Scientist: A tyrosine on one of the target's strands touches both a helix and a strand of our starting minibinder. The target is the inhibitor of vertebrate lysozyme from Acetobacter.

Its sequence is: MNADHIFYCNTRAETRKRTNTMRCLKITLLTLCLATPALAQNGTYTAELAHGPKFAKAYQKMAQLPAWVTGKDVVSVPTKAITLSGHSYTVGHLCKPHDCGDNQLDIVFADDGKATWGLLSRTYGKTLYQMPLGEPEPAILDALQASYRSNNPN

The 89-residue binder starts as: MKKKKKVKHFKFKKNKDDEDLGFEVELSFVYSPDEDPNELVEERIEELFEEIEKVLGLDKIMIYYIDIEEYENENGERVITIRIEFKAL

Folding the sequences together gives this model.
């Protein structure tokens, strides 16, 4: 019988109040040199899209926890358009203020506004813990992973 | 003052109902009515992550599921059980 409500919150009571978390947005102007035209890179910011009228309901259903994900105070990057198997999607990326290296969310938005899928990524110690949100199908999960890797070049 | 009344009970088992070899880890602990269970759960999840890293030493983990259950045991104590199902990536 039973309870099955998933609840988990990010509360790193760690004293990592260094300045490293603001570095996630640091290098904004440098990408111009190589790839000149990036039409898909001028999308709406991820947080604005996720909380906007088209996706707010789907996003809130998908991302009930952790608390930093549901709030308005997030580090947000522009979304990008992608195509998967002939269908259009939008991909975005968020991270937790002051802790962007260790707490990130990649999001895929369905073109019709009816669904979003996420990949919550937490680093703890030396281990990366990833949790899919919204039950993404394999192709969507692959796009989420690709978004994670794009935002975390080794 | 660091009295954690955690009777910690870690269990690791392979998930044999699935061809993908997954794992399950479980932690149960008693808590007092004066404590906030949400804060305790967050702290205990971090301890679960520490134990997973210690036992398995994996670089990347995909979490399928986190289940949190509260109940009262036969001694009238409040117990929280956290269960994480995951696989290595």
């Amino acid at each position: 019988m039973n309870a099955d409500h998933i609840f988990y919150c990010n509360t790193r009571a760690e004293t990592r109040k260094r300045t490293n978390t603001m570095r996630c947005l640091k290098i904004t102007l440098l990408t111009l040199c190589l790839a000149t035209p990036a039409l898909a890179q001028n999308g709406t910011y991820t947080a604005e899209l996720a909380h906007g009228p088209k996706f707010a309901k789907a996003y809130q259903k998908m991302a009930q926890l952790p608390a930093w994900v549901t709030g308005k105070d997030v580090v947000s990057v522009p979304t990008k358009a992608i195509t998967l198997s002939g269908h259009s999607y939008t991909v975005g990326h968020l991270c937790k203020p002051h802790d962007c290296g260790d707490n990130q969310l990649d999001i895929v938005f369905a073109d019709d506004g009816k669904a979003t899928w996420g990949l919550l990524s937490r680093t703890y110690g030396k281990t990366l813990y990833q949790m899919p949100l919204g039950e993404p199908e394999p192709a969507i999960l692959d796009a989420l992973q690709a978004s994670y890797r794009s935002n975390n070049p080794n | 003052m660091k009295k954690k009344k955690k009777v910690k009970h870690f269990k690791f088992k392979k998930n044999k109902d699935d061809e993908d070899l997954g794992f399950e880890v479980e932690l149960s602990f008693v808590y007092s009515p004066d404590e906030d269970p949400n804060e305790l759960v967050e702290e205990r999840i971090e301890e679960l992550f520490e134990e997973i890293e210690k036992v398995l030493g994996l670089d990347k983990i995909m979490i399928y599921y986190i289940d949190i259950e509260e109940y009262e045991n036969e001694n009238g104590e409040r117990v929280i059980t956290i269960r994480i199902e995951f696989k290595a990536l």

How does it sit?

Colleague: That tyrosine is Y129. The binder's third strand pairs with the target's backbone at L128 and Q130, while its first helix lies against R122, Y124 and Y129. All structures and outcomes here are calculated, not measured. Each step is compared with the parent, the best design so far.

Scientist: What does M62V do, in the binder's third strand?

Colleague: It is predicted to weaken binding. M62 reaches the target's L119, Q130 and P132, whereas the valine variant has no reliable placement. A short, branched side chain may not span that surface.

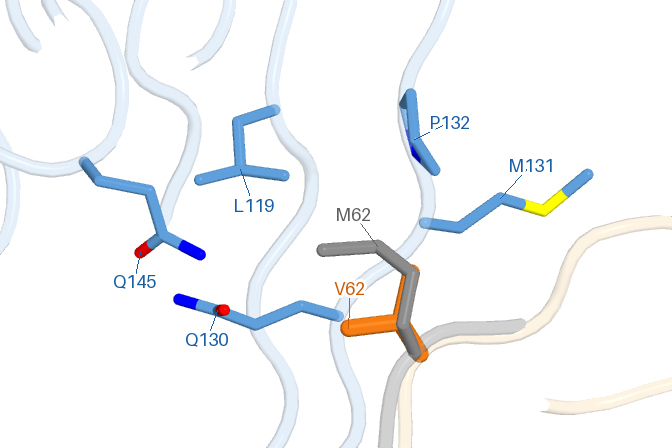
M62V near target L119, Q130 and P132, with the old side chain gray, the new one orange and target residues blue. The close-ups each come from a single predicted structure, whose polar contacts are dashed; the text follows the consensus of the predictions, so the two can differ.

Scientist: And M62R?

Colleague: Predicted binding is much weaker, again without a dependable pose. Arginine has length, but its charge probably suits this largely nonpolar patch poorly. The parent keeps methionine.

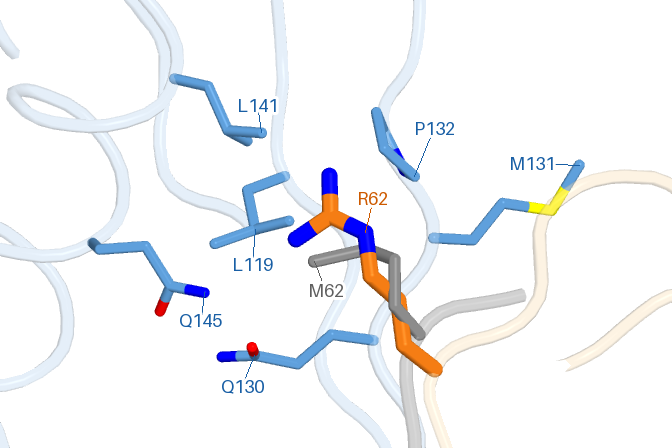
M62R beside target L119, Q130, P132 and L141.

Scientist: What about N38P, in the first helix?

Colleague: Predicted binding hardly changes, so N38 stays. Neither side chain touches the target consistently, though the binder shifts and its I68 leaves the target's F7.

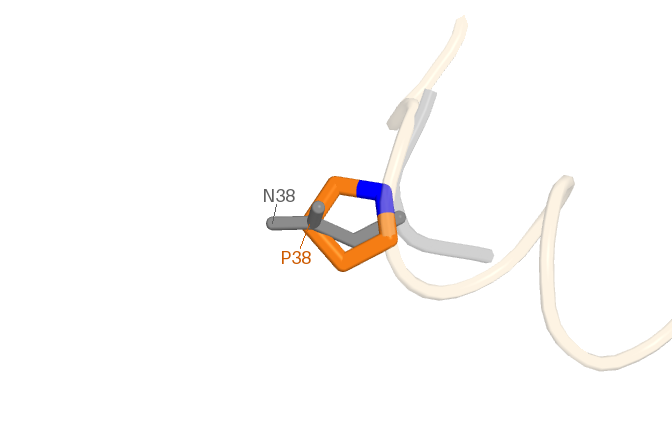
N38P, with no target residue near enough to draw.

Scientist: How does F49Y/I66Q fare?

Colleague: The pair is predicted to weaken binding greatly and is dropped. Binder F49 lies against the target's R122, Y124 and Y129, while I66 grazes I6, F7 and Y8. Both positions become more polar, but with no trustworthy pose, neither can be singled out.

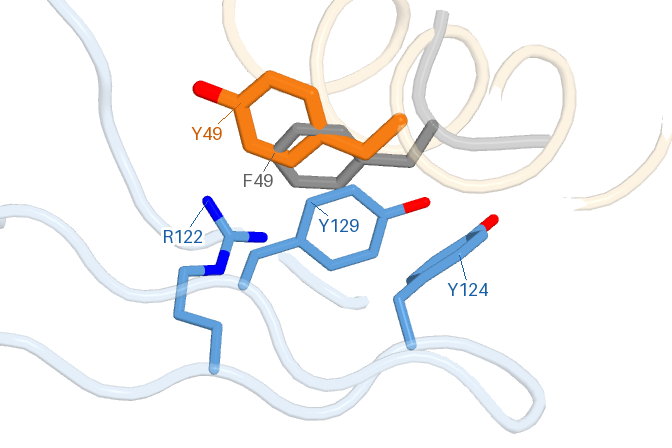
F49Y among target R122, Y124 and Y129.

Scientist: What happens with E53K, further along the helix?

Colleague: Predicted binding is weaker, the placement becomes uncertain, and the parent stands. E53 hydrogen-bonds to the backbone of the target's K126. Lysine cannot accept that bond, and its charge may repel K126.

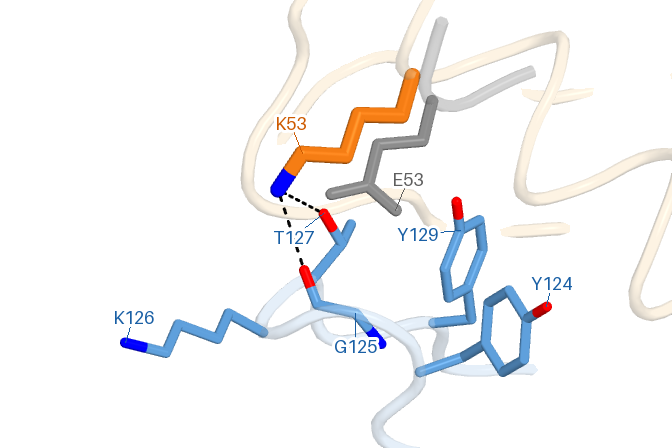
E53K by target Y124, G125 and K126.

Scientist: And K60I, in the strand?

Colleague: It leaves predicted binding about level and is not kept. Either side chain rests on the target's L128, so a hydrocarbon stretch may suffice. The binder moves, and its I68 loses the target's F7.

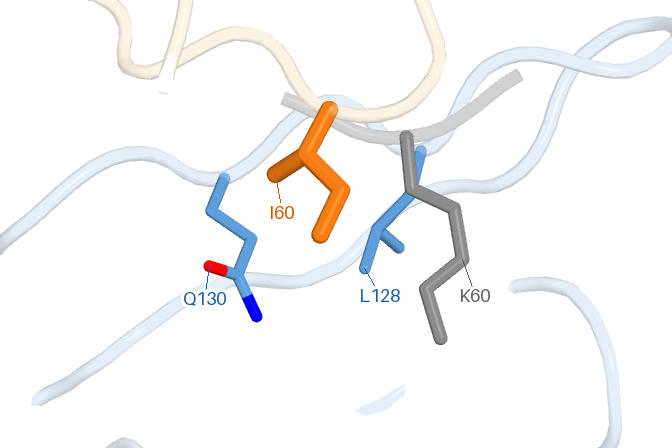
K60I next to target L128 and Q130.

Scientist: What does I45D do in the helix?

Colleague: Predicted binding is essentially unchanged, so I45 remains. In a shifted pose, a nonpolar contact with the target's Y8 gives way to a salt bridge with R122, perhaps an even trade.

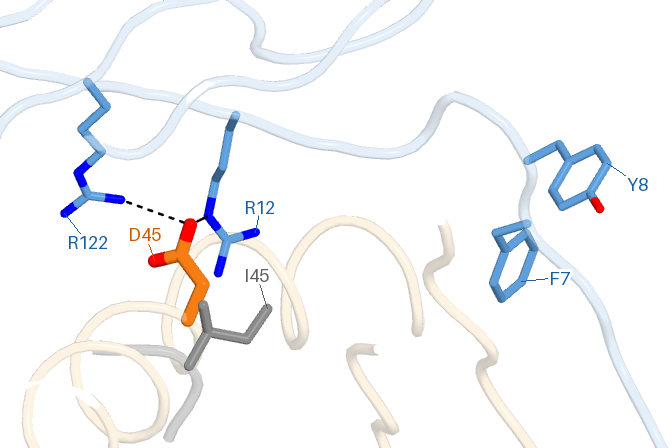
I45D near target F7, Y8 and R122.

Scientist: And the strand substitution I63V?

Colleague: It is predicted to weaken binding and is set aside. I63 touches the target's Y129 and M131 while its backbone pairs with Q130. The variant cannot be placed confidently, suggesting that isoleucine's extra carbon helps fill the space beside the paired strands.

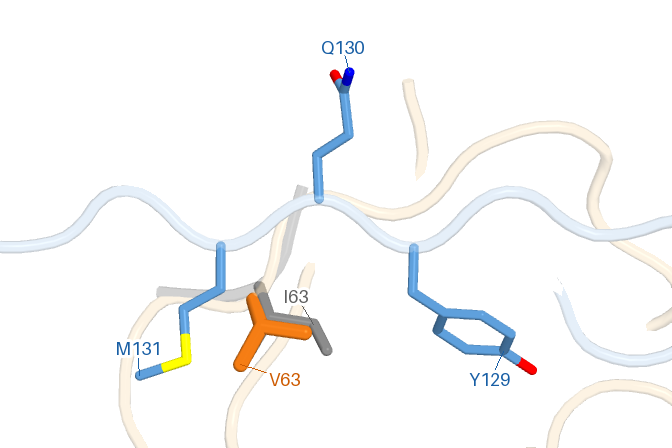
I63V against target Y129, Q130 and M131.

Scientist: What about I66L?

Colleague: Predicted binding is stronger, making this the new parent. Isoleucine only skims the target's I6, F7 and Y8, but leucine settles against M131 as the pose adjusts. Branching farther from the backbone may fit that nonpolar neighbor better. Binder E42 also meets the target's A67.

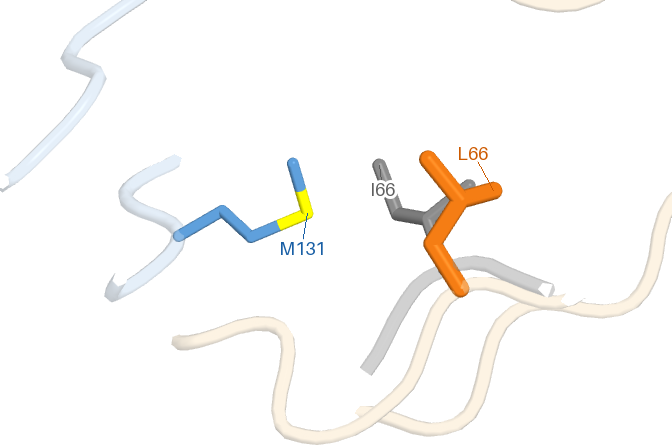
I66L with target M131.

Scientist: How does L58Y/D67S compare with that parent?

Colleague: Predicted binding is similar, and neither is retained. Binder position 58, in a loop, keeps its backbone hydrogen bond to the target's T127, and S67 brushes Y8, where D67 had no stable partner. The binder shifts, its E42 exchanging the target's A67 for a salt bridge to R122, and its K60 hydrogen-bonding to Q130. Gains and losses may cancel.

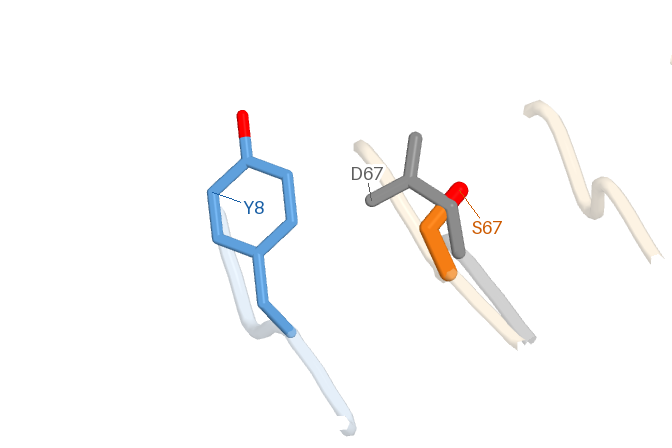
D67S near target Y8.

Scientist: What does E46D do, in the helix?

Colleague: It is predicted to strengthen binding and joins the parent. Like glutamate, aspartate touches the target's Y124, but it adds a salt bridge with R122. The charge is the same, so the shorter side chain probably positions it better in the shifted pose. Binder E42 meanwhile loses its packing against the target's A67.

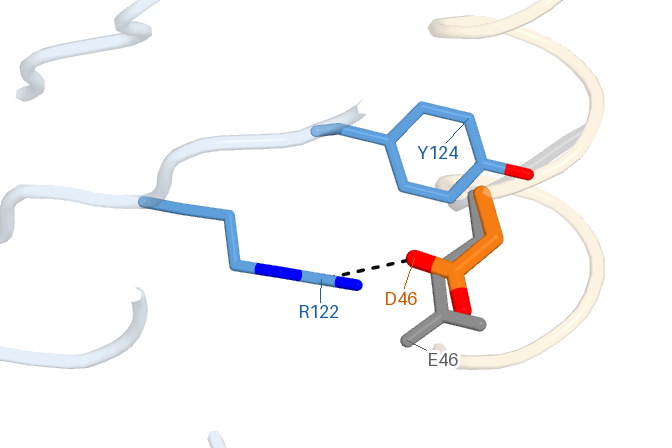
E46D with target R122 and Y124.

Scientist: And Y65K/L66M, both in the binder's strand?

Colleague: Predicted binding holds roughly steady, as does the parent. With the pose shifting, Y65's contact with the target's N10 becomes a faint touch of lysine on I6. Methionine covers the target's M131 as leucine does, plausibly because both are flexible and nonpolar.

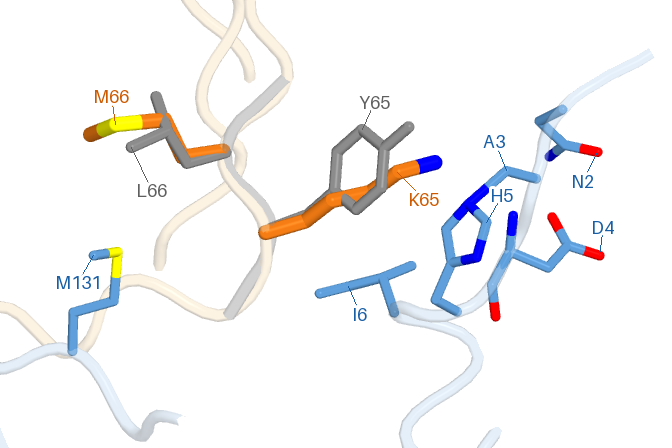
Y65K/L66M near target H5, I6 and M131.

Scientist: What comes of N38E/F49Y?

Colleague: Predicted binding is far weaker, so both are discarded. In the parent, N38 just grazes the target's I6, and F49 lies on Y124 and Y129. No credible pose emerges, leaving the contacts unable to explain the loss.

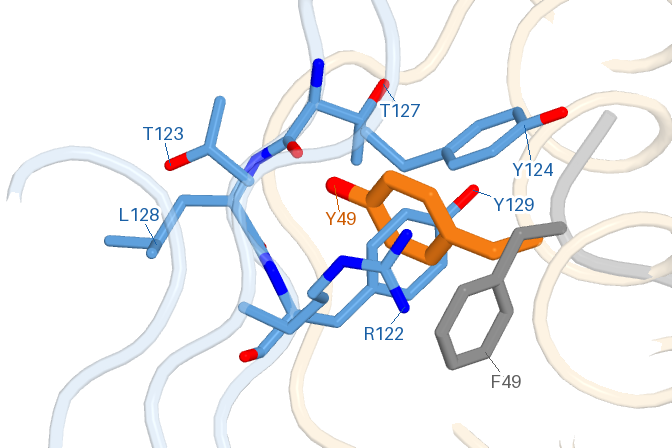
F49Y beside target R122, Y124 and Y129.

Scientist: And M62W/L66M?

Colleague: This is predicted to weaken binding sharply and is not adopted. Tryptophan adds the target's L119 and L141 to methionine's Q130 and P132, yet the binder shifts and its M66 scarcely reaches M131. The bulky ring may lever the strand away. L66M was tolerated alongside Y65K, which points toward tryptophan without isolating it.

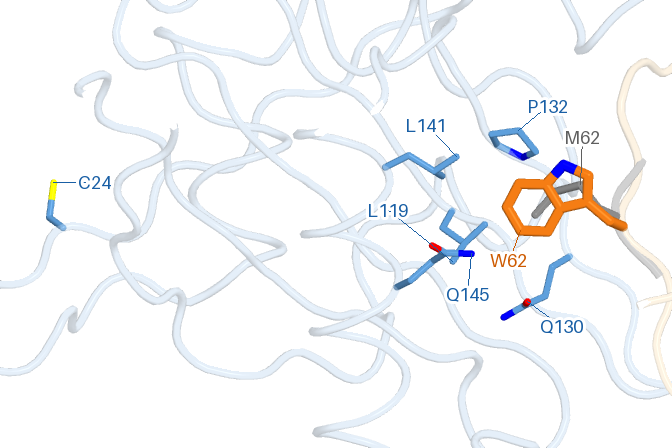
M62W among target L119, Q130, P132 and L141.

Scientist: What about F49Y/L58V?

Colleague: Together they are predicted to strengthen binding, and both enter the parent. Y49 keeps phenylalanine's contacts with the target's Y124 and Y129, including the backbone hydrogen bond, and also reaches R122, whose flat charged group can suit an aromatic ring. V58 preserves the bond to T127, and in the adjusted pose binder K60 touches and hydrogen-bonds to Q130. F49Y also appears in pairs with much weaker predicted binding, so context seems to matter, and neither substitution earns sole credit.

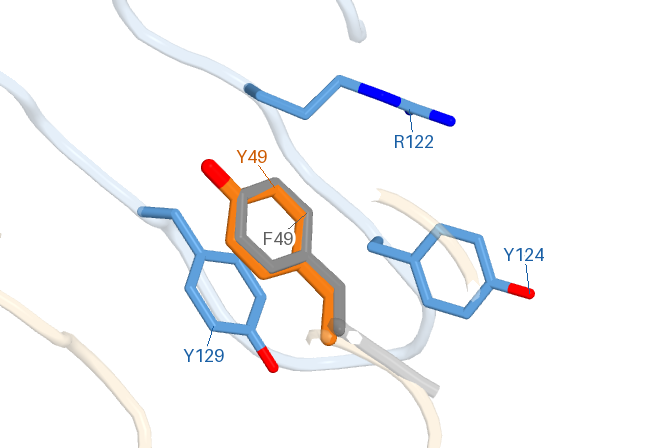
F49Y with target R122, Y124 and Y129.

Scientist: How does N38Q/M62L do?

Colleague: Predicted binding stays about the same, and the parent is unchanged. The pose moves, with Q38 retaining asparagine's contact with the target's L65 and adding a hydrogen bond to the Q64 backbone. Leucine meets Q130 and P132 just as methionine does, consistent with a medium-sized nonpolar residue fitting there.

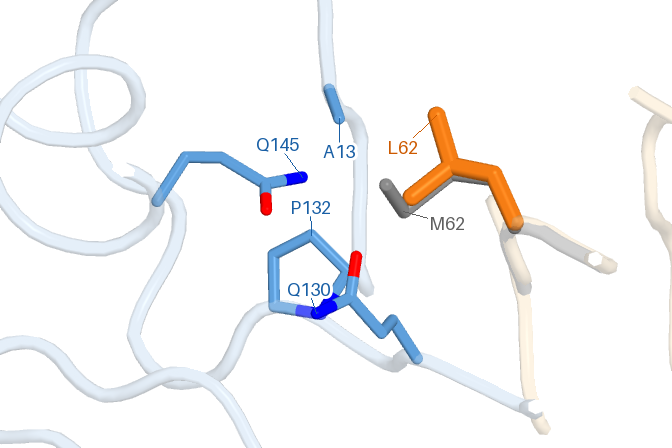
M62L by target Q130 and P132.

Scientist: And K60R?

Colleague: It makes little difference to predicted binding, so lysine stays. Arginine still rests on the target's L128 but loses Q130 as the binder shifts, suggesting that this side-chain hydrogen bond is dispensable.

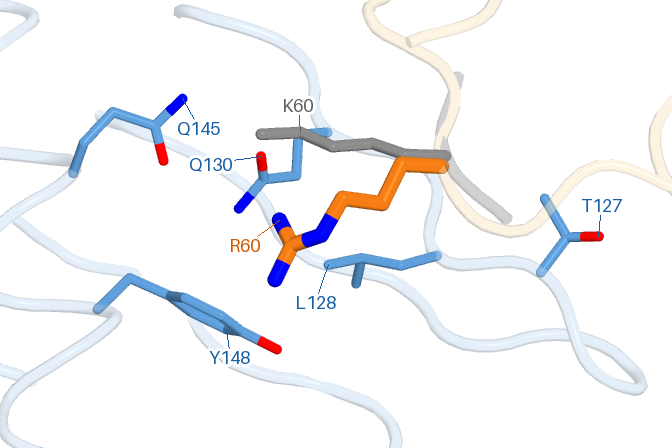
K60R near target L128 and Q130.

Scientist: Which design comes out best?

Colleague: The one carrying E46D/F49Y/L58V/I66L. Its predicted binding is much stronger than the starting design's, and its interface is modelled with confidence.

Its sequence is: MKKKKKVKHFKFKKNKDDEDLGFEVELSFVYSPDEDPNELVEERIDELYEEIEKVLGVDKIMIYYLDIEEYENENGERVITIRIEFKAL

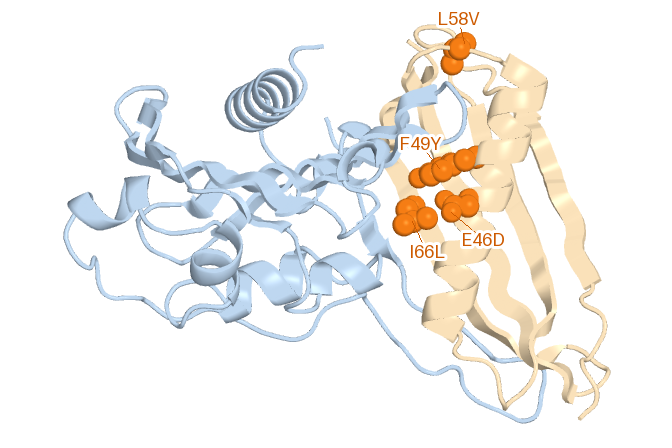
The final complex, with the target pale blue, the binder pale orange and side chains differing from the start as orange spheres.

Scientist: So what does this target want from a binder?

Colleague: The predictions favor a strand whose backbone, at binder positions 59, 61 and 63, pairs with the target's L128 and Q130. Nonpolar side chains support it: I61 against the target's Y129, I63 and L66 against M131, and methionine or perhaps leucine at 62 against P132. On the binder's helix, they favor aspartate at 46 for the target's R122, an aromatic ring at 49 against Y124 and Y129, and glutamate at 53 for the K126 backbone. Tyrosine at 49 is favored only in its pairing with V58. Position 60 is forgiving. The predictions argue against lysine at 53, valine at 63, and valine, arginine or probably tryptophan at 62, as well as pairing F49Y with I66Q or N38E.